User: What surface does this minibinder cover on its target, a DUF3201 domain-containing protein from the Asgard group?

Target: MTDLKKFLEENKEKIHDLLNHMWHTIERIAIRLEDKIPDIDLDNSHGNFIELADGWVESYYANPSIGFPYGEIGYSLDGLFCVFSINSTKVDEKLLVKITELFQENESITCQIYGGDDCFTTFYHSKDASDFDELLKSIKKSKENVLQLEINVAAFSEEDVRESFIESIYVLYQFLETNEILEQLPMYEVED

Starting binder: MRFRFFFSSDFFLFLLERFERDEDLEDFSFTDRLILRVFEETGNEKIVRLFQIAAFVILFDRYENGDNDEEEIEEAIEKAADLAIEELESE

Predicted structure:
């Protein structure tokens, strides 16, 4: 057994506590937003929980999340996130500018757009407008009907950052819903 | 299949693509730079996953137990990256 694997085994209880923290965090956020985003379903939970007694090393990449038809709230190693599925035909420079403006004064939030017809992902960081032209070209080329629009905050952010994040989720939802940009698809699978 | 990334080879490819496009390491976070280093030194996705969990545990300890010295935390994460790189040689 190597020193790295020895460290992980010695910290199995902390890894359990970490996973519980991640799960309870997204559950609280979903409860806070349940009456505001009407399709959030606390029973629509996903993730591979690590069974530390039986080979957690093989399954430790669980990203606990709570899904709904046009979005997902989750906690990954990249941080606490909320993603919405959006209609790609509604994505143009004006939309990207408006999304950037929603969060440009909030240094704790990053914003990204992903998409791909064949599971390609194209992204945009909220504070780097230099990628708008590349992103829009990729979207047009891919001919995807659905894109992912994601906002994130760093893992283990302080309570005031998490509260700001909850408000930002709702602000983004209201913007997307009001402008008829949301796209309802199964969040975890595209089947035909 | 999920739209949101798991920690997978696809995530590494996007991180590597950003690095190749922008070779200025100052634009990457401390943890992202270590992920890139461990992957560059090992070429081993599973070892990178083990490192990331170790780093996340160290960060969670800071969060759970209050403010520890950030330099001590970063040093501990860097040591975990060194251990991950040595993991390849112990096989």
């Amino acid at each position: 057994m190597t020193d790295l694997k020895k460290f992980l085994e010695e910290n199995k209880e902390k890894i359990h506590d970490l996973l519980n923290h991640m799960w309870h965090t997204i559950e609280r956020i979903a409860i806070r937003l349940e009456d505001k985003i009407p399709d959030i379903d606390l029973d629509n939970s996903h993730g591979n929980f690590i069974e530390l007694a039986d080979g957690w090393v093989e399954s430790y990449y669980a990203n606990p999340s709570i899904g709904f038809p046009y979005g997902e709230i989750g906690y990954s190693l990249d941080g606490l996130f909320c993603v919405f599925s959006i209609n790609s035909t509604k994505v143009d420079e004006k939309l990207l500018v408006k999304i950037t403006e929603l969060f440009q004064e909030n240094e704790s939030i990053t914003c990204q757009i992903y998409g791909g017809d064949d599971c390609f992902t194209t992204f945009y960081h909220s504070k780097d407008a230099s990628d708008f032209d590349e992103l829009l070209k990729s979207i047009k080329k891919s001919k995807e009907n659905v894109l992912q629009l994601e906002i994130n905050v760093a893992a283990f952010s302080e309570e005031d950052v998490r509260e700001s994040f909850i408000e930002s989720i709702y602000v983004l939802y209201q913007f997307l819903e009001t402008n008829e940009i949301l796209e309802q698809l199964p969040m975890y699978e595209v089947e035909d | 299949m999920r739209f949101r990334f798991f920690f997978s080879s696809d995530f590494f490819l996007f991180l590597l693509e950003r690095f190749e496009r922008d070779e200025d390491l100052e634009d990457f976070s401390f943890t992202d730079r270590l992920i890139l280093r461990v992957f560059e030194e090992t070429g081993n996705e599973k070892i990178v996953r083990l490192f990331q969990i170790a780093a996340f545990v160290i960060l969670f300890d800071r969060y759970e137990n209050g403010d520890n010295d950030e330099e001590e935390i970063e040093e501990a994460i860097e040591k975990a990256a060194d251990l991950a790189i040595e993991e390849l040689e112990s096989e």

Model: Its fourth helix lies across a largely hydrophobic patch that includes target Phe7, Leu8, Ile15, Leu18, Tyr60, Leu77 and Phe156, with charged residues such as Lys14 alongside. All structures and binding effects here are computed, not measured.

User: Does the first trial, M1L, make this binder stickier to the target?

Model: No, it is predicted to be about equally sticky. Neither methionine nor leucine keeps a lasting hold on the target from the binder's tip. The binder moves and its Arg4 loses a salt bridge to target Glu150, at no evident net cost. The starting design remains the running best.

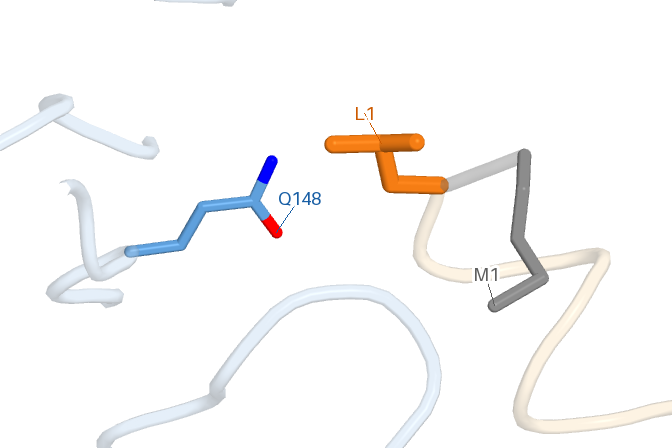
M1L near target Gln148, with the old binder laid onto the new pose, the old side chain gray, the new one orange and the target blue. The close-ups each come from a single predicted structure, whose polar contacts are dashed; the discussion ignores those that don't recur across predictions.

User: Is the L50I variant a stronger or weaker binder than the running best?

Model: Weaker, by prediction. In the fourth helix, binder Leu50 nestles against target Leu4, Leu8 and Tyr60. The isoleucine variant cannot be placed reliably, so its contacts are unknown. Branching closer to the backbone may suit this helical site less well, and leucine stays.

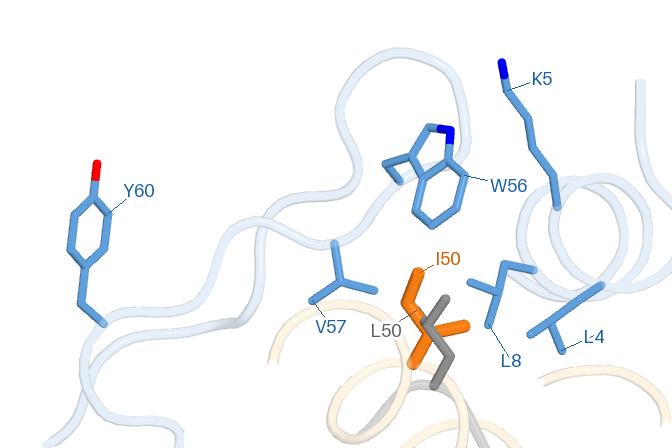
L50I among target Leu4, Lys5, Leu8 and Tyr60.

User: Gain, loss or no change from Y63Q?

Model: A predicted loss. Binder Tyr63, in the fourth helix, rests against target Phe156. Glutamine still reaches that ring in an altered pose, but a polar amide is probably a poorer partner than another aromatic ring.

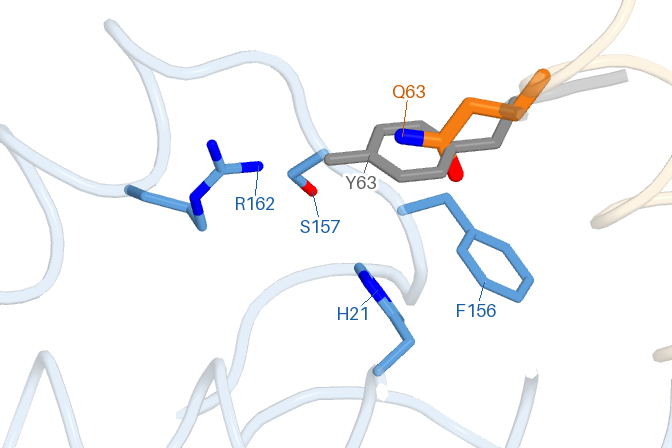
Y63Q beside target His21, Phe156, Ser157 and Arg162.

User: Does F5Y make the binder–target association less stable?

Model: No, the modelled association becomes more stable, and F5Y is carried forward. In the first helix, binder Phe5 only grazes target Asn63, and tyrosine only grazes target Glu72. The binder resettles, bringing its Ile53 against target Phe49 and its Tyr63 against target Ser157, while its Arg4 leaves target Phe81 and Glu150. The benefit may come from this repositioning, since the tyrosine's own contacts do not explain it.

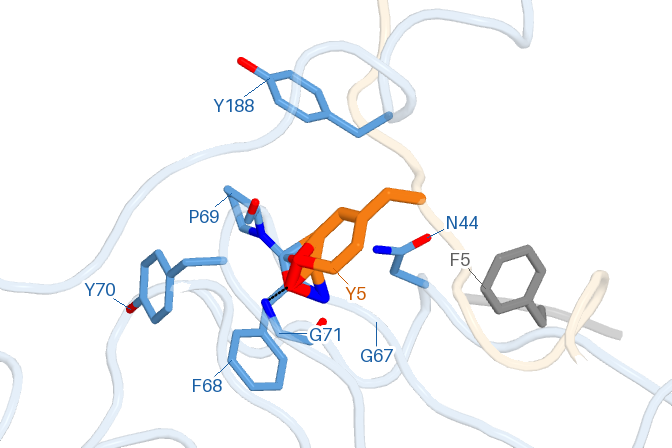
F5Y near target Asn44, Tyr70 and Tyr188, with the old binder laid onto the new pose.

User: Does F56M make the binder stickier?

Model: No, it is predicted to be less sticky. Binder Phe56, in the fourth helix, sits among target Leu18, Met22, Ser76, Leu77 and Phe156. Methionine keeps most of these neighbours, but a flexible chain may fill the pocket less well than a ring. As the binder moves, its Arg4 regains its earlier partners, but its Ser29 and Thr31 lose hydrogen bonds to target Asp78.

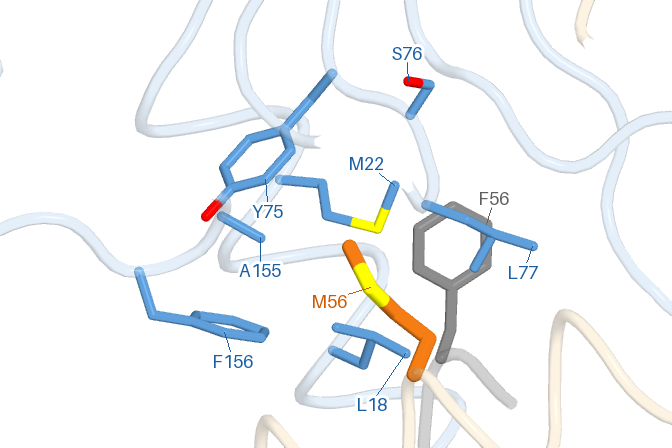
F56M among target Leu18, Met22, Tyr75, Leu77 and Phe156.

User: Is the variant with E45D and I58L stronger or weaker than the running best?

Model: Much weaker, in the prediction. Both mutations lie in the fourth helix. Binder position 45 has no lasting partner either way, while Leu58 presses against target Phe7, which isoleucine only brushed. The pose changes, so that closer contact may displace the helix, but neither mutation can be blamed alone.

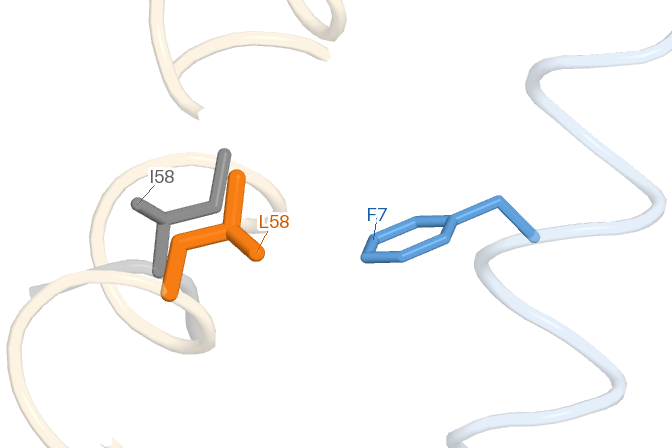
I58L beside target Phe7.

User: Gain, loss or no change from F11Q with F56W?

Model: A predicted gain, and both join the running best. In the second helix, binder Phe11 had no regular partner, whereas glutamine lies against target Ser76 and Leu77 and hydrogen-bonds to the latter's backbone. Binder Trp56 keeps the phenylalanine's neighbours and adds target Phe49, Tyr75, Ala155 and a hydrogen bond to Asn63. Its larger ring, with an NH donor, plausibly suits a greasy pocket with a polar edge. In the adjusted pose, binder Ser9 also pairs backbone to backbone with target Asn63. The two mutations' contributions cannot be separated.

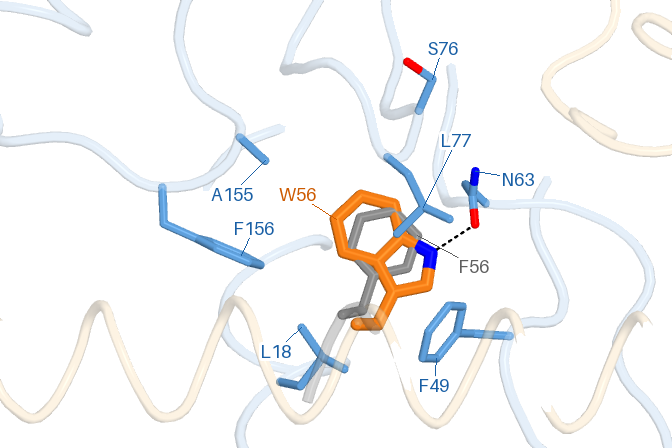
F56W among target Leu18, Phe49, Asn63, Leu77 and Phe156.

User: Does F14Y make the association less stable?

Model: No, computed stability is about the same. Binder Phe14, in the second helix, leans on target Phe120, while tyrosine only skims target Tyr114. A new hydrogen bond from binder Ser8 to target Glu72 may offset the lost packing. Phenylalanine stays.

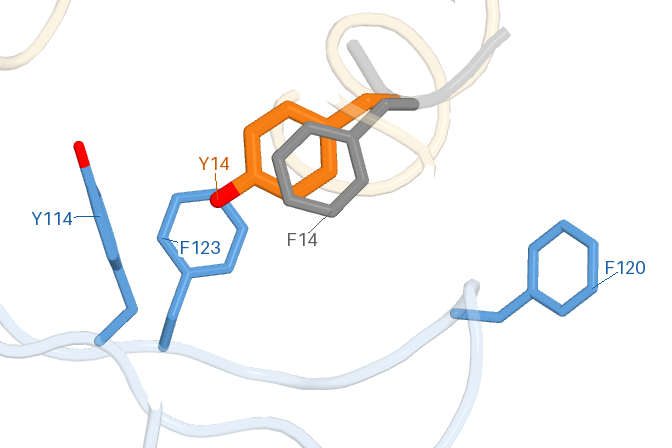
F14Y near target Tyr114, Phe120 and Phe123.

User: Do R49V and Y63V together make the binder stickier?

Model: No, it is predicted to be far less sticky. In the fourth helix, binder position 49 trades target Tyr60 for Tyr61, and position 63 keeps target Phe156 but loses Ser157. Binder Ser9 also loses its backbone pairing with target Asn63. Valine is short and a modest helix former, which could hurt at either site.

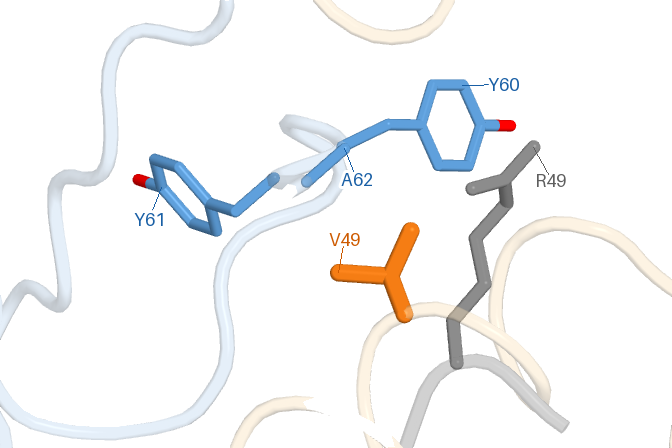
R49V beside target Tyr60, Tyr61 and Ala62.

User: Is the variant with S9E and I58W a stronger or weaker binder?

Model: Far weaker, as modelled. Binder Ser9, in a loop, hydrogen-bonds to target Asn63 and Ser65, whereas glutamate holds on to nothing consistently. Binder Trp58 bears on target Phe7, which isoleucine hardly reached, and the binder moves. Losing a compact polar anchor and crowding the helix are both plausible causes.

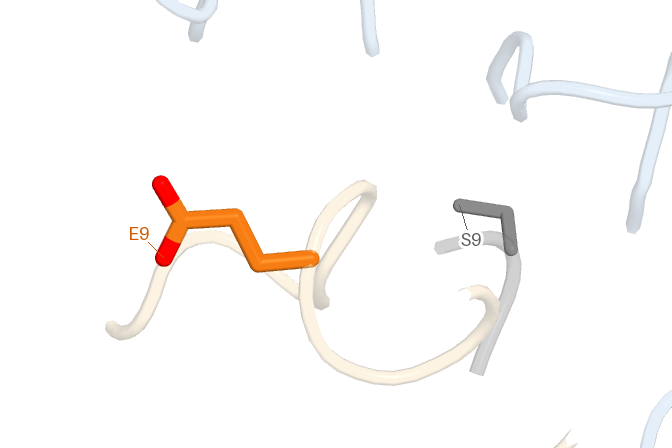
S9E with the old binder laid onto the new pose and no target residue close enough to draw.

User: Gain, loss or no change from K46R?

Model: No change is predicted, so lysine stays. Binder Lys46, in the fourth helix, has no settled partner, while arginine forms a salt bridge with target Glu58. Such pairs often add little when water competes for them, which may apply here.

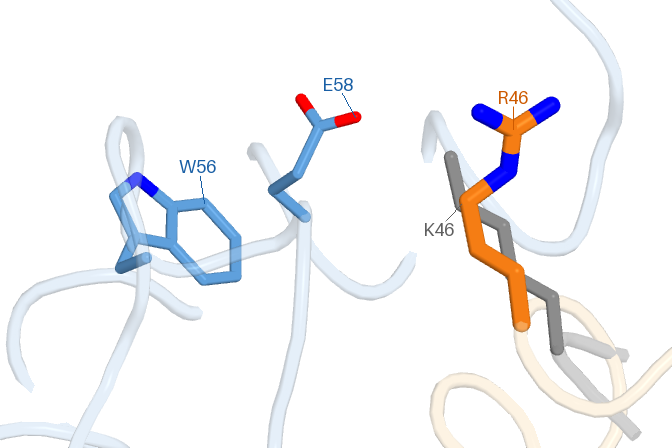
K46R near target Trp56 and Glu58.

User: Does S8R make the association less stable?

Model: No, it is predicted to become more stable, and S8R is kept. Binder Ser8, in a loop, scarcely meets target Glu72. Arginine hydrogen-bonds to that residue through its backbone, lies against target Phe81 and forms a salt bridge with target Glu150. Neighbouring binder Phe7 and Ser9 gain contacts too, suggesting that a long, positive side chain helps seat the whole loop.

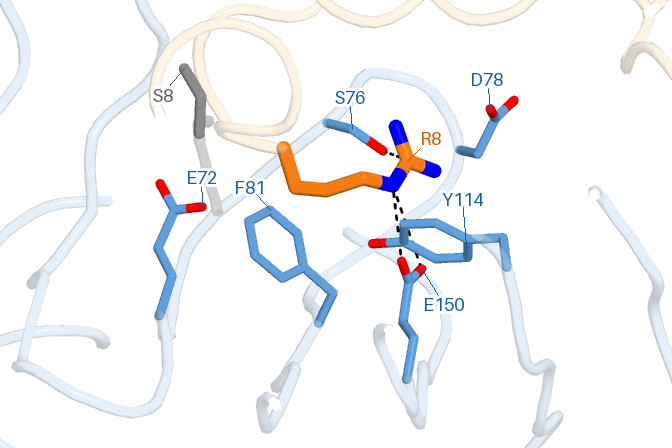
S8R near target Glu72, Phe81 and Glu150, with the old binder laid onto the new pose.

User: Does A80L make the binder stickier?

Model: No, less sticky, by prediction. Binder Ala80, in the fifth helix, lightly touches target Leu4, while leucine reaches target Phe7. Meanwhile, target Lys14 loses its packing with binder Asp61 and its salt bridge with binder Glu64. The added bulk may lever the fourth helix's end away.

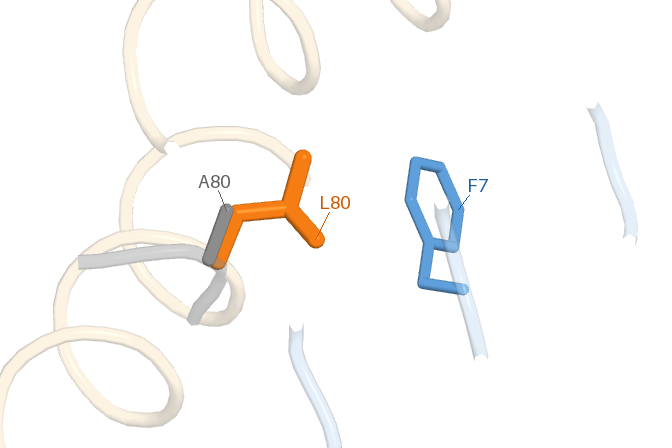
A80L beside target Phe7.

User: Is the variant with R8Y and F60E stronger or weaker than the running best?

Model: It is expected to be much weaker. Binder Tyr8 only brushes target Glu72 and Gln148, giving up arginine's salt bridge, and the loop's contacts with target His46 and Asn63 loosen. In the fourth helix, binder Phe60 covers target Lys14, Asp17, Leu18, His21 and Phe156. Glutamate gains a salt bridge to that lysine but loses the aspartate and histidine, and puts a charge beside hydrophobic groups. Either mutation could account for the drop.

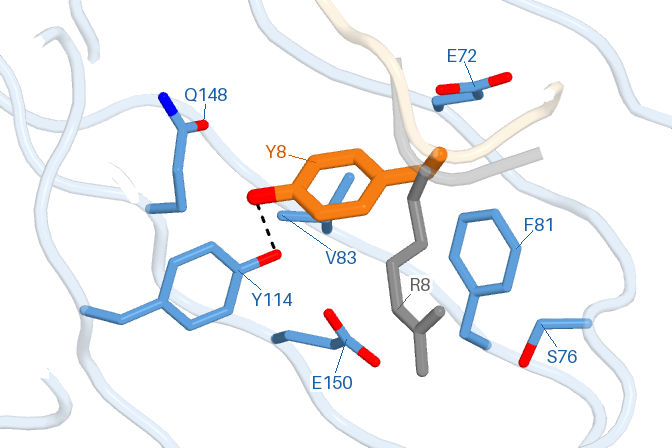
R8Y near target Glu72, Phe81, Gln148 and Glu150.

User: Gain, loss or no change from T31S with D61S?

Model: No change in predicted binding, and neither is kept. In the third helix, binder Ser31 preserves threonine's contact with target Leu77 and hydrogen bond to target Asp78. In the fourth, binder Ser61 gives up aspartate's salt bridge to target Lys14, which suggests that this bridge is dispensable.

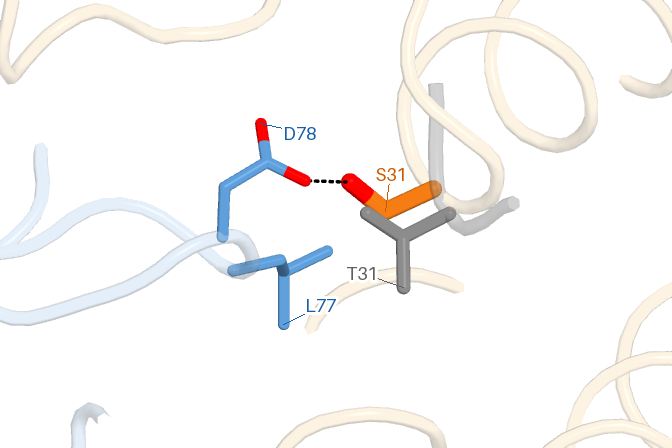
T31S beside target Leu77 and Asp78.

User: Do F7P and Q52M make the association less stable?

Model: No, modelled stability is about the same. In the binder's loop, Phe7 contacts target His46 and Glu72, while proline meets target Tyr188 instead. In the fourth helix, binder Met52 lies against target Tyr60 and Leu77 just as glutamine does, so length may matter more there than polarity. Neither mutation is adopted.

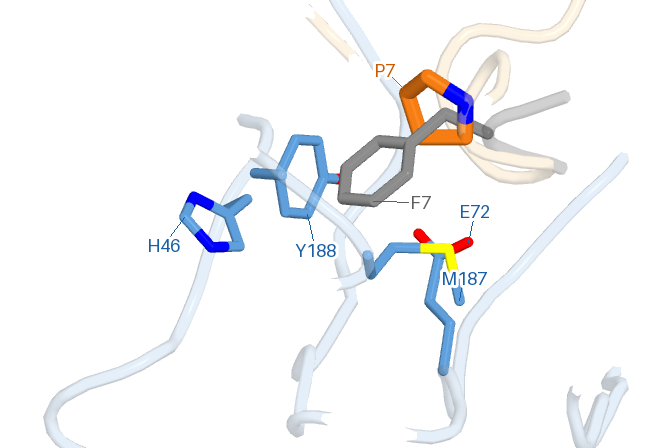
F7P near target His46, Glu72, Met187 and Tyr188.

User: Does F7P alone make the binder stickier?

Model: No, it is predicted to be about equally sticky. Proline only skims target Glu72 and Tyr188, so the packing of binder Phe7 seems unnecessary. This also suggests that Q52M hides no sizeable effect in the paired trial. The running best stands.

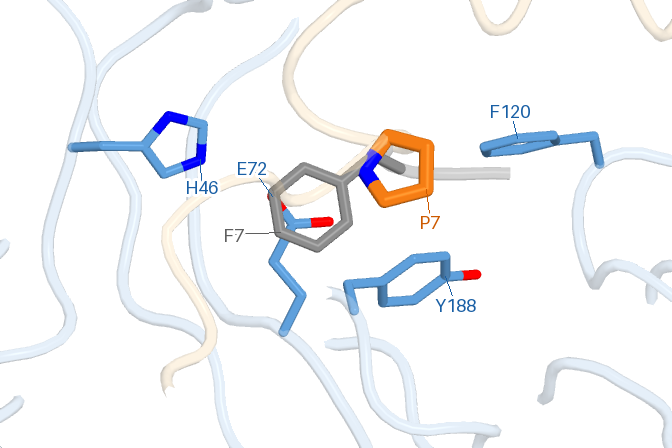
F7P near target His46, Glu72, Phe120 and Tyr188.

User: Which design is best overall?

Model: The one carrying F5Y, S8R, F11Q and F56W. It is predicted to bind far better than the start, with a confidently modelled interface.

Final binder: MRFRYFFRSDQFLFLLERFERDEDLEDFSFTDRLILRVFEETGNEKIVRLFQIAAWVILFDRYENGDNDEEEIEEAIEKAADLAIEELESE

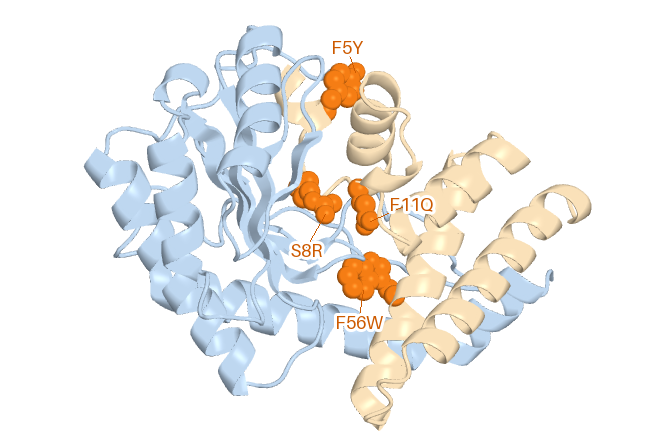
The whole final complex, with the target pale blue, the binder pale orange and the side chains that differ from the start as orange spheres.

User: What does this target want from a binder?

Model: The predictions favor a hydrophobic face on the fourth helix, with leucine at binder position 50, a large aromatic at 56 and tyrosine at 63. Binder Ile53, Val57 and Phe60 complete that face, though none is tested alone. Around it, they favor arginine at binder position 8, reaching target Glu150, and tyrosine at 5, whose role is unclear. Binder Ser9 and Gln11 supply hydrogen bonds to the target's backbone, but like Trp56 they are tested only in paired mutations.

The predictions disfavor extra bulk at binder position 80, and possibly substitution at 58, where closer contact with target Phe7 accompanies losses. Paired trials also caution against glutamate at binder positions 9 and 60, tyrosine at 8, and valine at 49 and 63. Binder positions 1, 7, 14, 31, 46, 52 and 61 tolerate the replacements tried. Overall, the predictions favor a well-filled hydrophobic pocket and a well-seated loop over an isolated extra salt bridge.